Biochemist: The target is a phage major structural protein: MIKITSPEQELYDYFYAFSQSSGYKTYDHLPMQQENAPYPFVIVGNIQVVPIATKTSLNGNVLITIDIWGDKKQRFTVSDMAERFFRAAIGQVLTDDYRFYGRVEDQSKEFTQDQSVPDTVLNRATLILNLNIL

The starting binder is a nanobody: QLQLVESGGGLVQAGGSMRLSCAASGTSSLRPSGWHRQAPGKQRELVARIIILFTYYDDSVKGRFTISRDNTKNTVYLQMNSLKVEDTAVYYCAASRSRSLGPSASDVDYWGQGTQVTVSS

Co-folded model of the target and the binder:
Amino acid sequence: MIKITSPEQELYDYFYAFSQSSGYKTYDHLPMQQENAPYPFVIVGNIQVVPIATKTSLNGNVLITIDIWGDKKQRFTVSDMAERFFRAAIGQVLTDDYRFYGRVEDQSKEFTQDQSVPDTVLNRATLILNLNIL
Amino acid sequence: QLQLVESGGGLVQAGGSMRLSCAASGTSSLRPSGWHRQAPGKQRELVARIIILFTYYDDSVKGRFTISRDNTKNTVYLQMNSLKVEDTAVYYCAASRSRSLGPSASDVDYWGQGTQVTVSS
């Protein structure tokens, strides 16, 4: 019996690879200024595992935070990227060793604008992807 | 410890097809996930990688090469069609912990011994 990677790590890797295969610049951290990260870019961020016990089974959910950043000209682009991640989390997701299921009502996306940098408006989408471990 | 063993290389005429296989053995949970190649006088460069269902191909091979995996046999394959003389190289199987679909050679953790592919005109 082969020791295998955790379900949360495989699901994280799935969305990281999904982002890259979609042509997006993808990070596991907020890029530092000297990295000169070009907009738009994606952060595949925090993982949370939430155990769910039912009367008949022990299940769990994996929550993954996705952050998408765009410059002031990229509001539609950020929205389109967010929709792609949102839809990718709905239904069955298969990784090497696990199966997951995402219900549409369990996913969330939020759009905000960031003006903390003077004379700069950034568009941001934050998604919480929530998938049940099957 | 992970050992990668390539097979399937050899001589083929231009326009032909060839399938490379790479089987992994050992105690590591890391799986083979990519192919690189090194032509004479050139650096070893990424040809294709597969992570779960997501694939990357170098532009020079898109539409001609297909990477696939059989997780039950811990094996990665490279189907090469419409071969060109420029595809002549030593092909190396790679296993990497990198999340990148396009890792550089320095990001590879384990290499196979390499298998020669020679495409004649």

Where do they meet?

Structural biologist: The site includes a helical stretch of the target from Q9 to S21, the nearby D28, the segment from L94 to D97, and the N-terminus. Nanobody numbering is sequential, not an antibody scheme. The structures and binding outcomes are all computer predictions, not measurements.

Biochemist: What does R31S do in the binder's CDR1?

Structural biologist: R31 lies against target D96 and forms salt bridges with D96 and D97. With serine, computed binding goes down sharply, and the nanobody has no reliable placement. A short, neutral side chain probably cannot replace arginine's reach and charge. The starting design remains the parent, the best so far and the base for further substitutions.

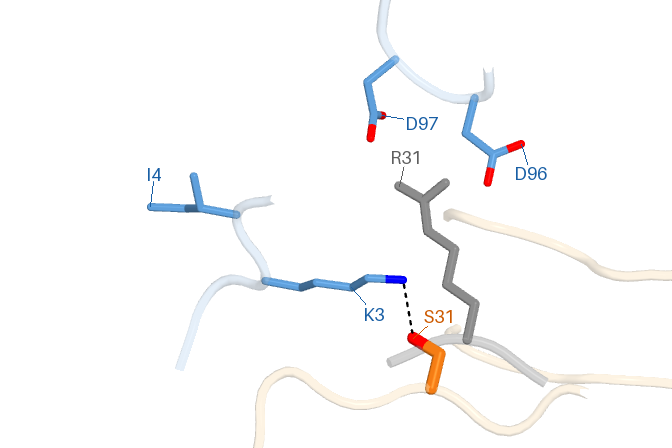
R31S with target K3, I4, D96 and D97, showing the old side chain in gray, the new one in orange and target residues in blue. Here and below, any dashes link polar atoms that lie close in one sampled model; the description keeps to bonds found in a majority of the models.

Biochemist: And S33D, in the same loop?

Structural biologist: S33 has no consistent contact with the target. Computed binding goes up, and this design becomes the parent. The aspartate makes no lasting contact either, although binder I52 now rests against target D13. A small adjustment of the loops is possible, but the contacts don't directly explain the gain.

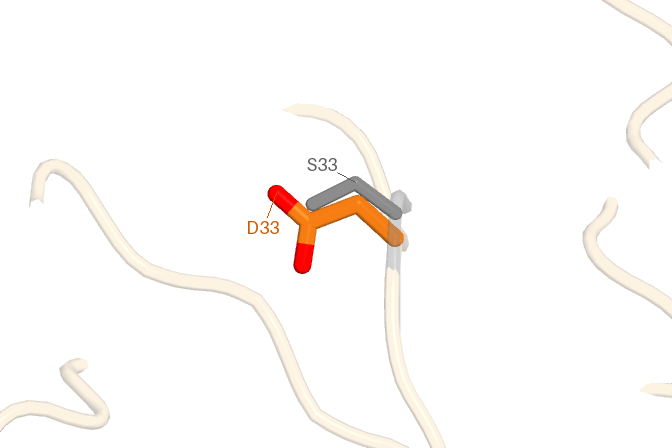
S33D, with no target residue near enough to draw.

Biochemist: What about R31L?

Structural biologist: In this parent, R31 still pairs with target D96 and D97. Leucine sends computed binding far down, leaving no trustworthy bound arrangement. Its hydrocarbon side chain presumably has little to offer the carboxylates, since it can neither balance their charge nor donate a hydrogen bond.

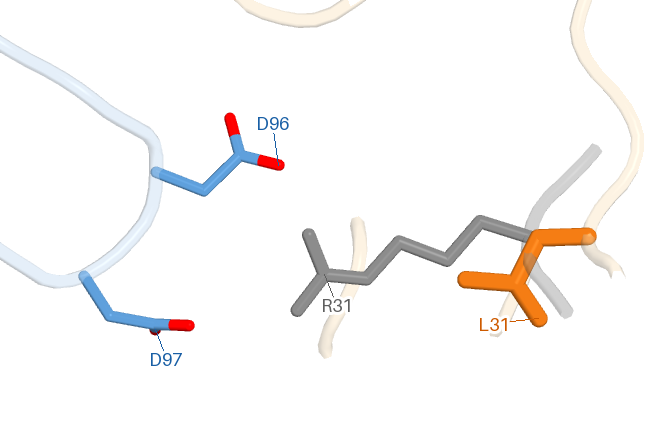
R31L beside target D96 and D97.

Biochemist: How does F54Y fare in CDR2?

Structural biologist: F54 nestles among Y14, A17, F18 and S21 on the target helix. Computed binding goes down steeply, and the position of the nanobody becomes uncertain. Tyrosine adds only a hydroxyl, so I infer that the ring's tip has little spare room, or that burying a polar group there is costly.

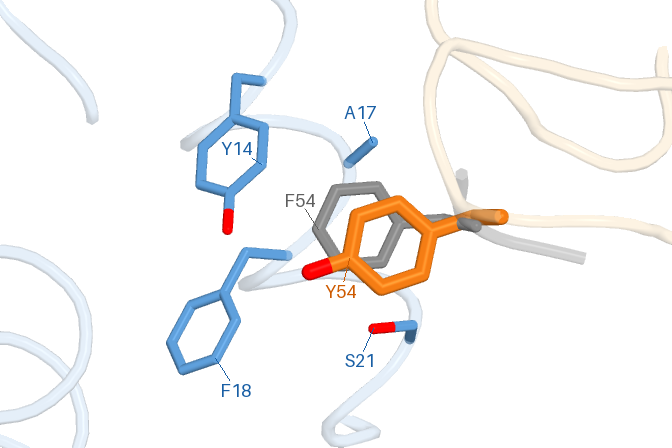
F54Y among target Y14, A17, F18 and S21.

Biochemist: And R99Y in CDR3?

Structural biologist: R99 lies against target Y12 and Y16 while forming salt bridges to D13 and D28. Computed binding drops a long way, with no dependable picture of the complex. Tyrosine could in principle pack with the aromatic rings, but it lacks the positive charge that the aspartates seem to require.

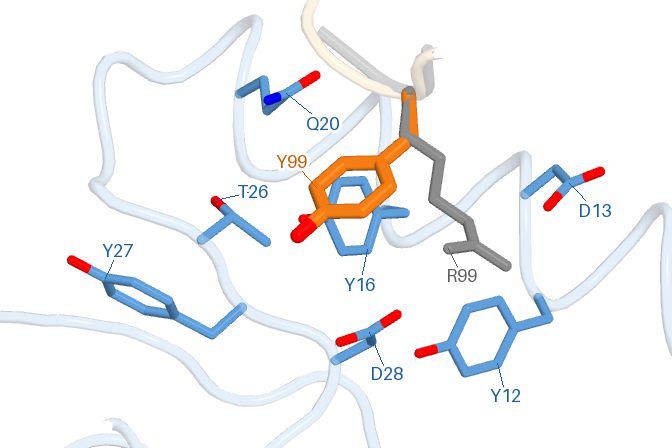
R99Y overlaid on the parent's pose, with target Y12, D13, Y16 and D28 among the residues drawn.

Biochemist: What happens with L101M?

Structural biologist: Binder L101 touches target Q20 and S21, and its backbone hydrogen-bonds to Q20. Computed binding stays about level, so the parent keeps leucine. Methionine preserves the hydrogen bond and packs against A17 and Q20. Elsewhere, binder R31 gains packing with target D96, while binder I52 loses it with D13. The swap may be tolerated because both side chains are similar in size and hydrophobic, and the hydrogen bond uses the backbone.

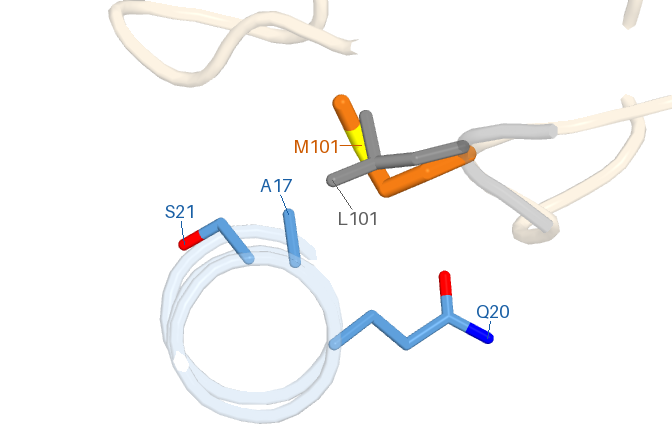
L101M near target A17, Q20 and S21.

Biochemist: What does R99W do?

Structural biologist: It replaces the arginine that engages target Y12, Y16, D13 and D28. Computed binding goes down heavily, and no clear docking arrangement emerges. Even a large aromatic surface apparently cannot compensate for the salt bridges.

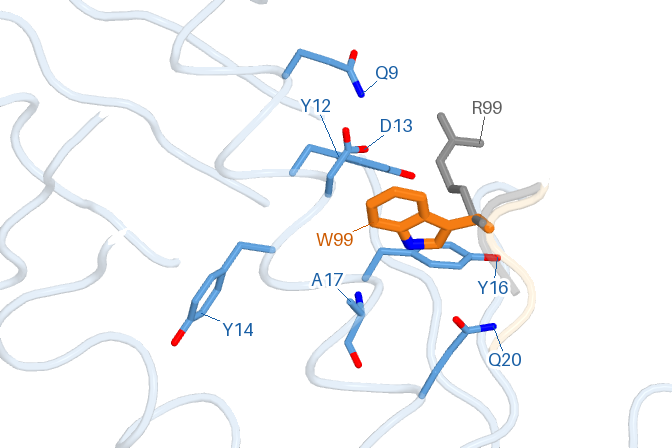
R99W overlaid on the parent's pose, with target residues including Y12, D13 and Y16.

Biochemist: And F54S?

Structural biologist: The parent's ring sits against target Y14, A17, F18 and S21. With serine, computed binding falls sharply, and the nanobody cannot be placed with confidence. So small and polar a residue would probably leave this largely hydrophobic patch uncovered.

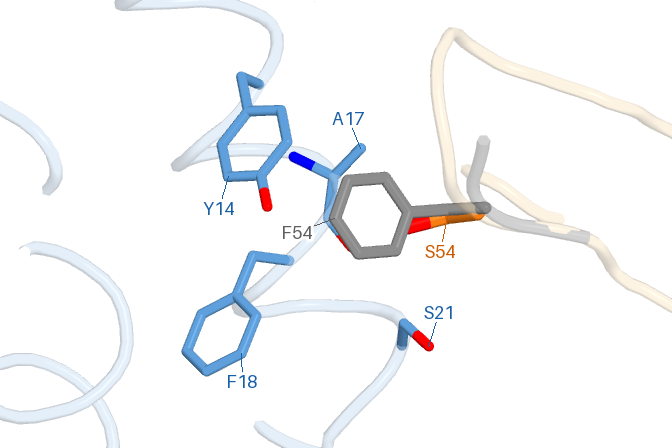
F54S superimposed on the parent's pose, with target Y14, A17, F18 and S21.

Biochemist: What about G102F in CDR3?

Structural biologist: G102 makes no persistent target contact. Computed binding goes up, so G102F joins S33D in the parent. The new ring lies against target Q20, which binder L101 already holds. It likely extends the packing around that glutamine, and replacing glycine may also restrain the loop.

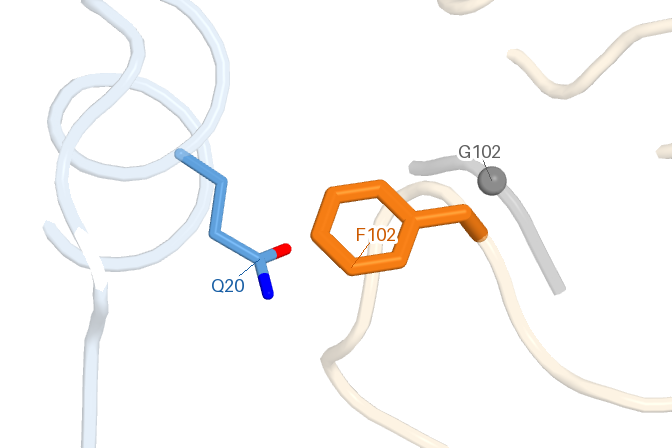
G102F next to target Q20.

Biochemist: And its neighbor, with P103G?

Structural biologist: Binder P103 has no regular partner on the target. Computed binding is essentially unchanged, and proline stays. Glycine finds no partner either, which suggests that the interface depends little on proline's ring or its rigidity.

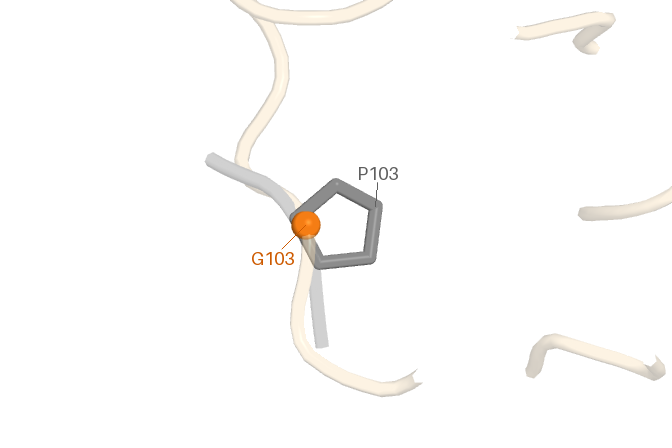
P103G, with no target residue within drawing range.

Biochemist: How does the F54L design do?

Structural biologist: F54 still covers target Y14, A17, F18 and S21. Leucine takes computed binding far down, with no convincing bound structure. Hydrophobicity alone seems insufficient. Taken with tyrosine and serine, this points to a patch that suits the size and flat shape of an unmodified phenyl ring.

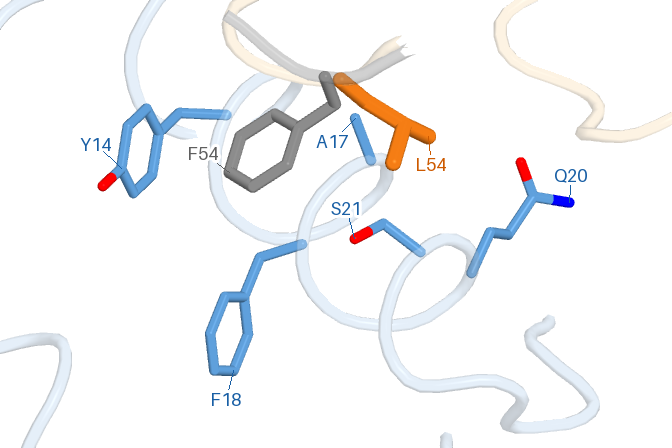
F54L laid over the parent's pose, with target Y14, A17, F18, Q20 and S21.

Biochemist: What about R99P?

Structural biologist: The arginine spans target Y12 and Y16 and the acidic D13 and D28. Computed binding goes down drastically, and the binding geometry is unresolved. Proline may distort CDR3, but the simplest reading is that it shares a problem with tyrosine and tryptophan: none supplies a long, positively charged side chain.

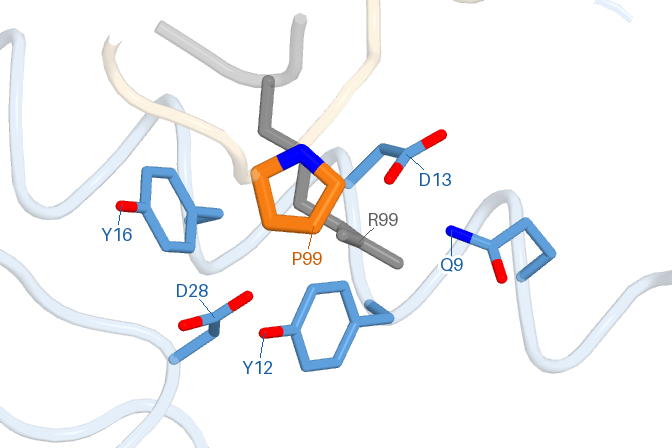
R99P with target Q9, Y12, D13, Y16 and D28.

Biochemist: And R31Y?

Structural biologist: R31 bridges to target D96 and D97. Computed binding goes down, so arginine stays. Tyrosine leans on D96 and hydrogen-bonds to D97, but these neutral interactions probably replace only part of what the charge pairing provides.

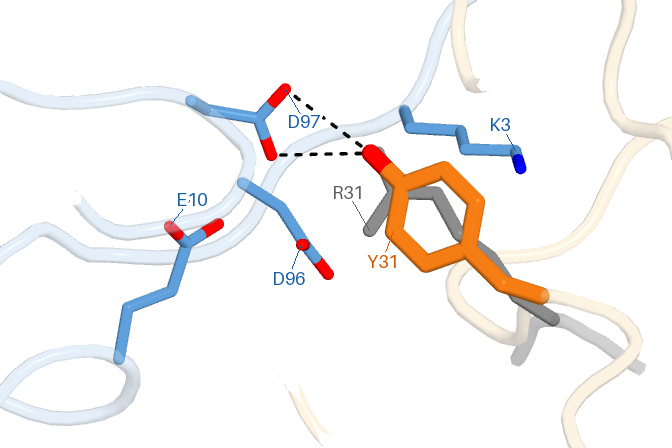
R31Y with target K3, E10, D96 and D97.

Biochemist: What does S28A do in CDR1?

Structural biologist: S28 only grazes target K3. Computed binding holds about steady, and the substitution is not carried forward. Alanine has no consistent target contact, so the serine hydroxyl appears to contribute little.

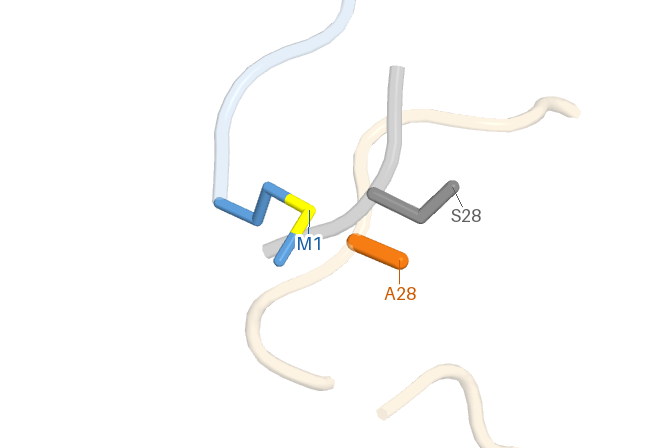
S28A near target M1, with the parent laid onto the variant's pose.

Biochemist: And S29Q, next door?

Structural biologist: Binder S29 rests against target K3. There is no clear change in computed binding, and the parent keeps serine. Glutamine touches the same lysine, so its longer polar side chain seems to add nothing useful.

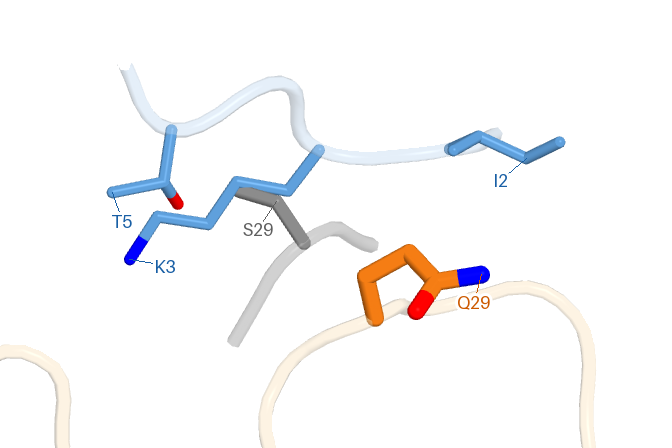
S29Q alongside target I2, K3 and T5.

Biochemist: How about L53W in CDR2?

Structural biologist: L53 just brushes target Y14. Computed binding goes down by a wide margin, and no credible pose remains. The bulky indole may crowd the helix or dislodge the neighboring binder F54. A light contact need not mean there is room to grow.

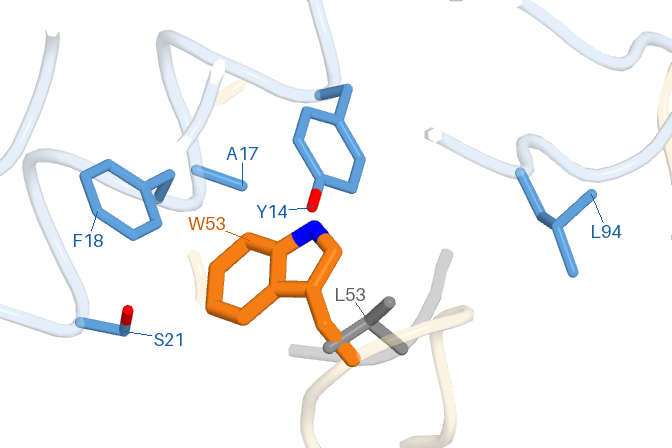
L53W with target Y14, A17, F18, S21 and L94.

Biochemist: What happens with R31H?

Structural biologist: The parent's arginine is paired with target D96 and D97. Histidine brings computed binding down and keeps no stable target contact. Being shorter and mostly neutral, it probably cannot sustain the salt bridges. Histidine and tyrosine cost less than serine and leucine, but their parent differs, so the side chains may not be the only reason.

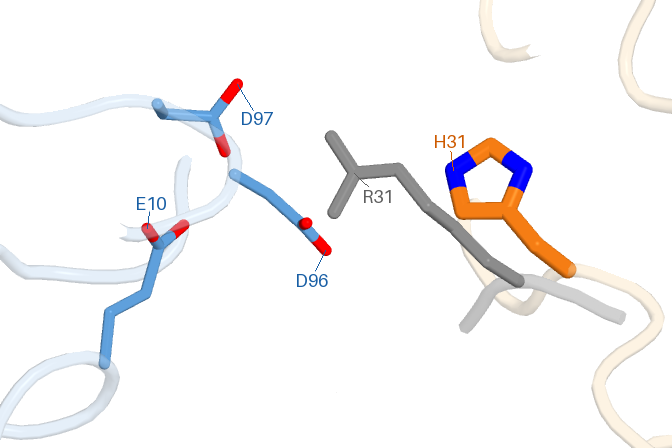
R31H near target E10, D96 and D97.

Biochemist: And S29F?

Structural biologist: Binder S29 contacts only K3 of the target. Computed binding goes up, and the substitution is kept. Phenylalanine lies along target K3, I4 and T5. Its broad, nonpolar face likely covers this N-terminal stretch in a way that neither serine nor glutamine can.

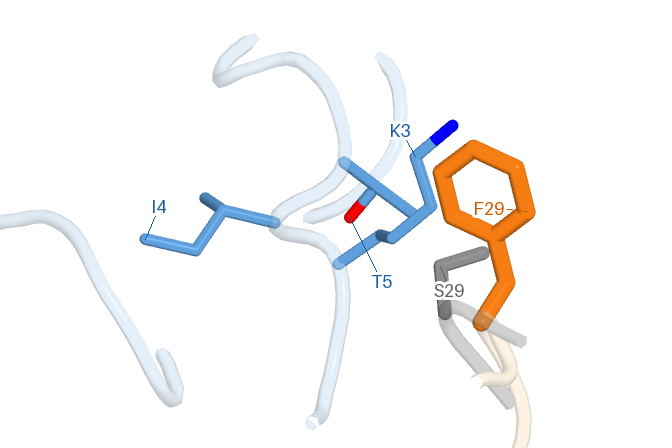
S29F alongside target K3, I4 and T5.

Biochemist: Which design is best overall?

Structural biologist: The one carrying S29F/S33D/G102F: QLQLVESGGGLVQAGGSMRLSCAASGTSFLRPDGWHRQAPGKQRELVARIIILFTYYDDSVKGRFTISRDNTKNTVYLQMNSLKVEDTAVYYCAASRSRSLFPSASDVDYWGQGTQVTVSS

Its computed binding is far above that of the starting design, and its predicted interface is moderately confident.

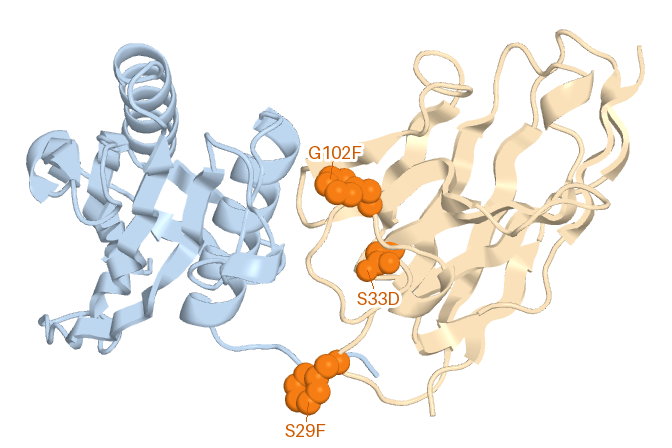
The whole final complex, with the target in pale blue, the binder in pale orange and the S29F/S33D/G102F side chains as orange spheres.

Biochemist: So what does this target want from a binder?

Structural biologist: The predictions favor arginine at each acidic patch: binder R31 for target D96 and D97, and binder R99 for target D13 and D28, beside Y12 and Y16. On the helix, they favor phenylalanine at binder position 54, covering target Y14, A17, F18 and S21, with binder I51, I52 and L53 packing alongside.

Around those anchors, they favor phenylalanine at binder position 29 for the target's N-terminus and at 102 for target Q20. Aspartate at binder position 33 is preferred too, for unclear reasons. Binder positions 28, 101 and 103 tolerate the substitutions tried, without benefit.

They argue against replacing either arginine with a neutral residue, swapping binder F54 for something smaller or even for tyrosine, and putting tryptophan at position 53.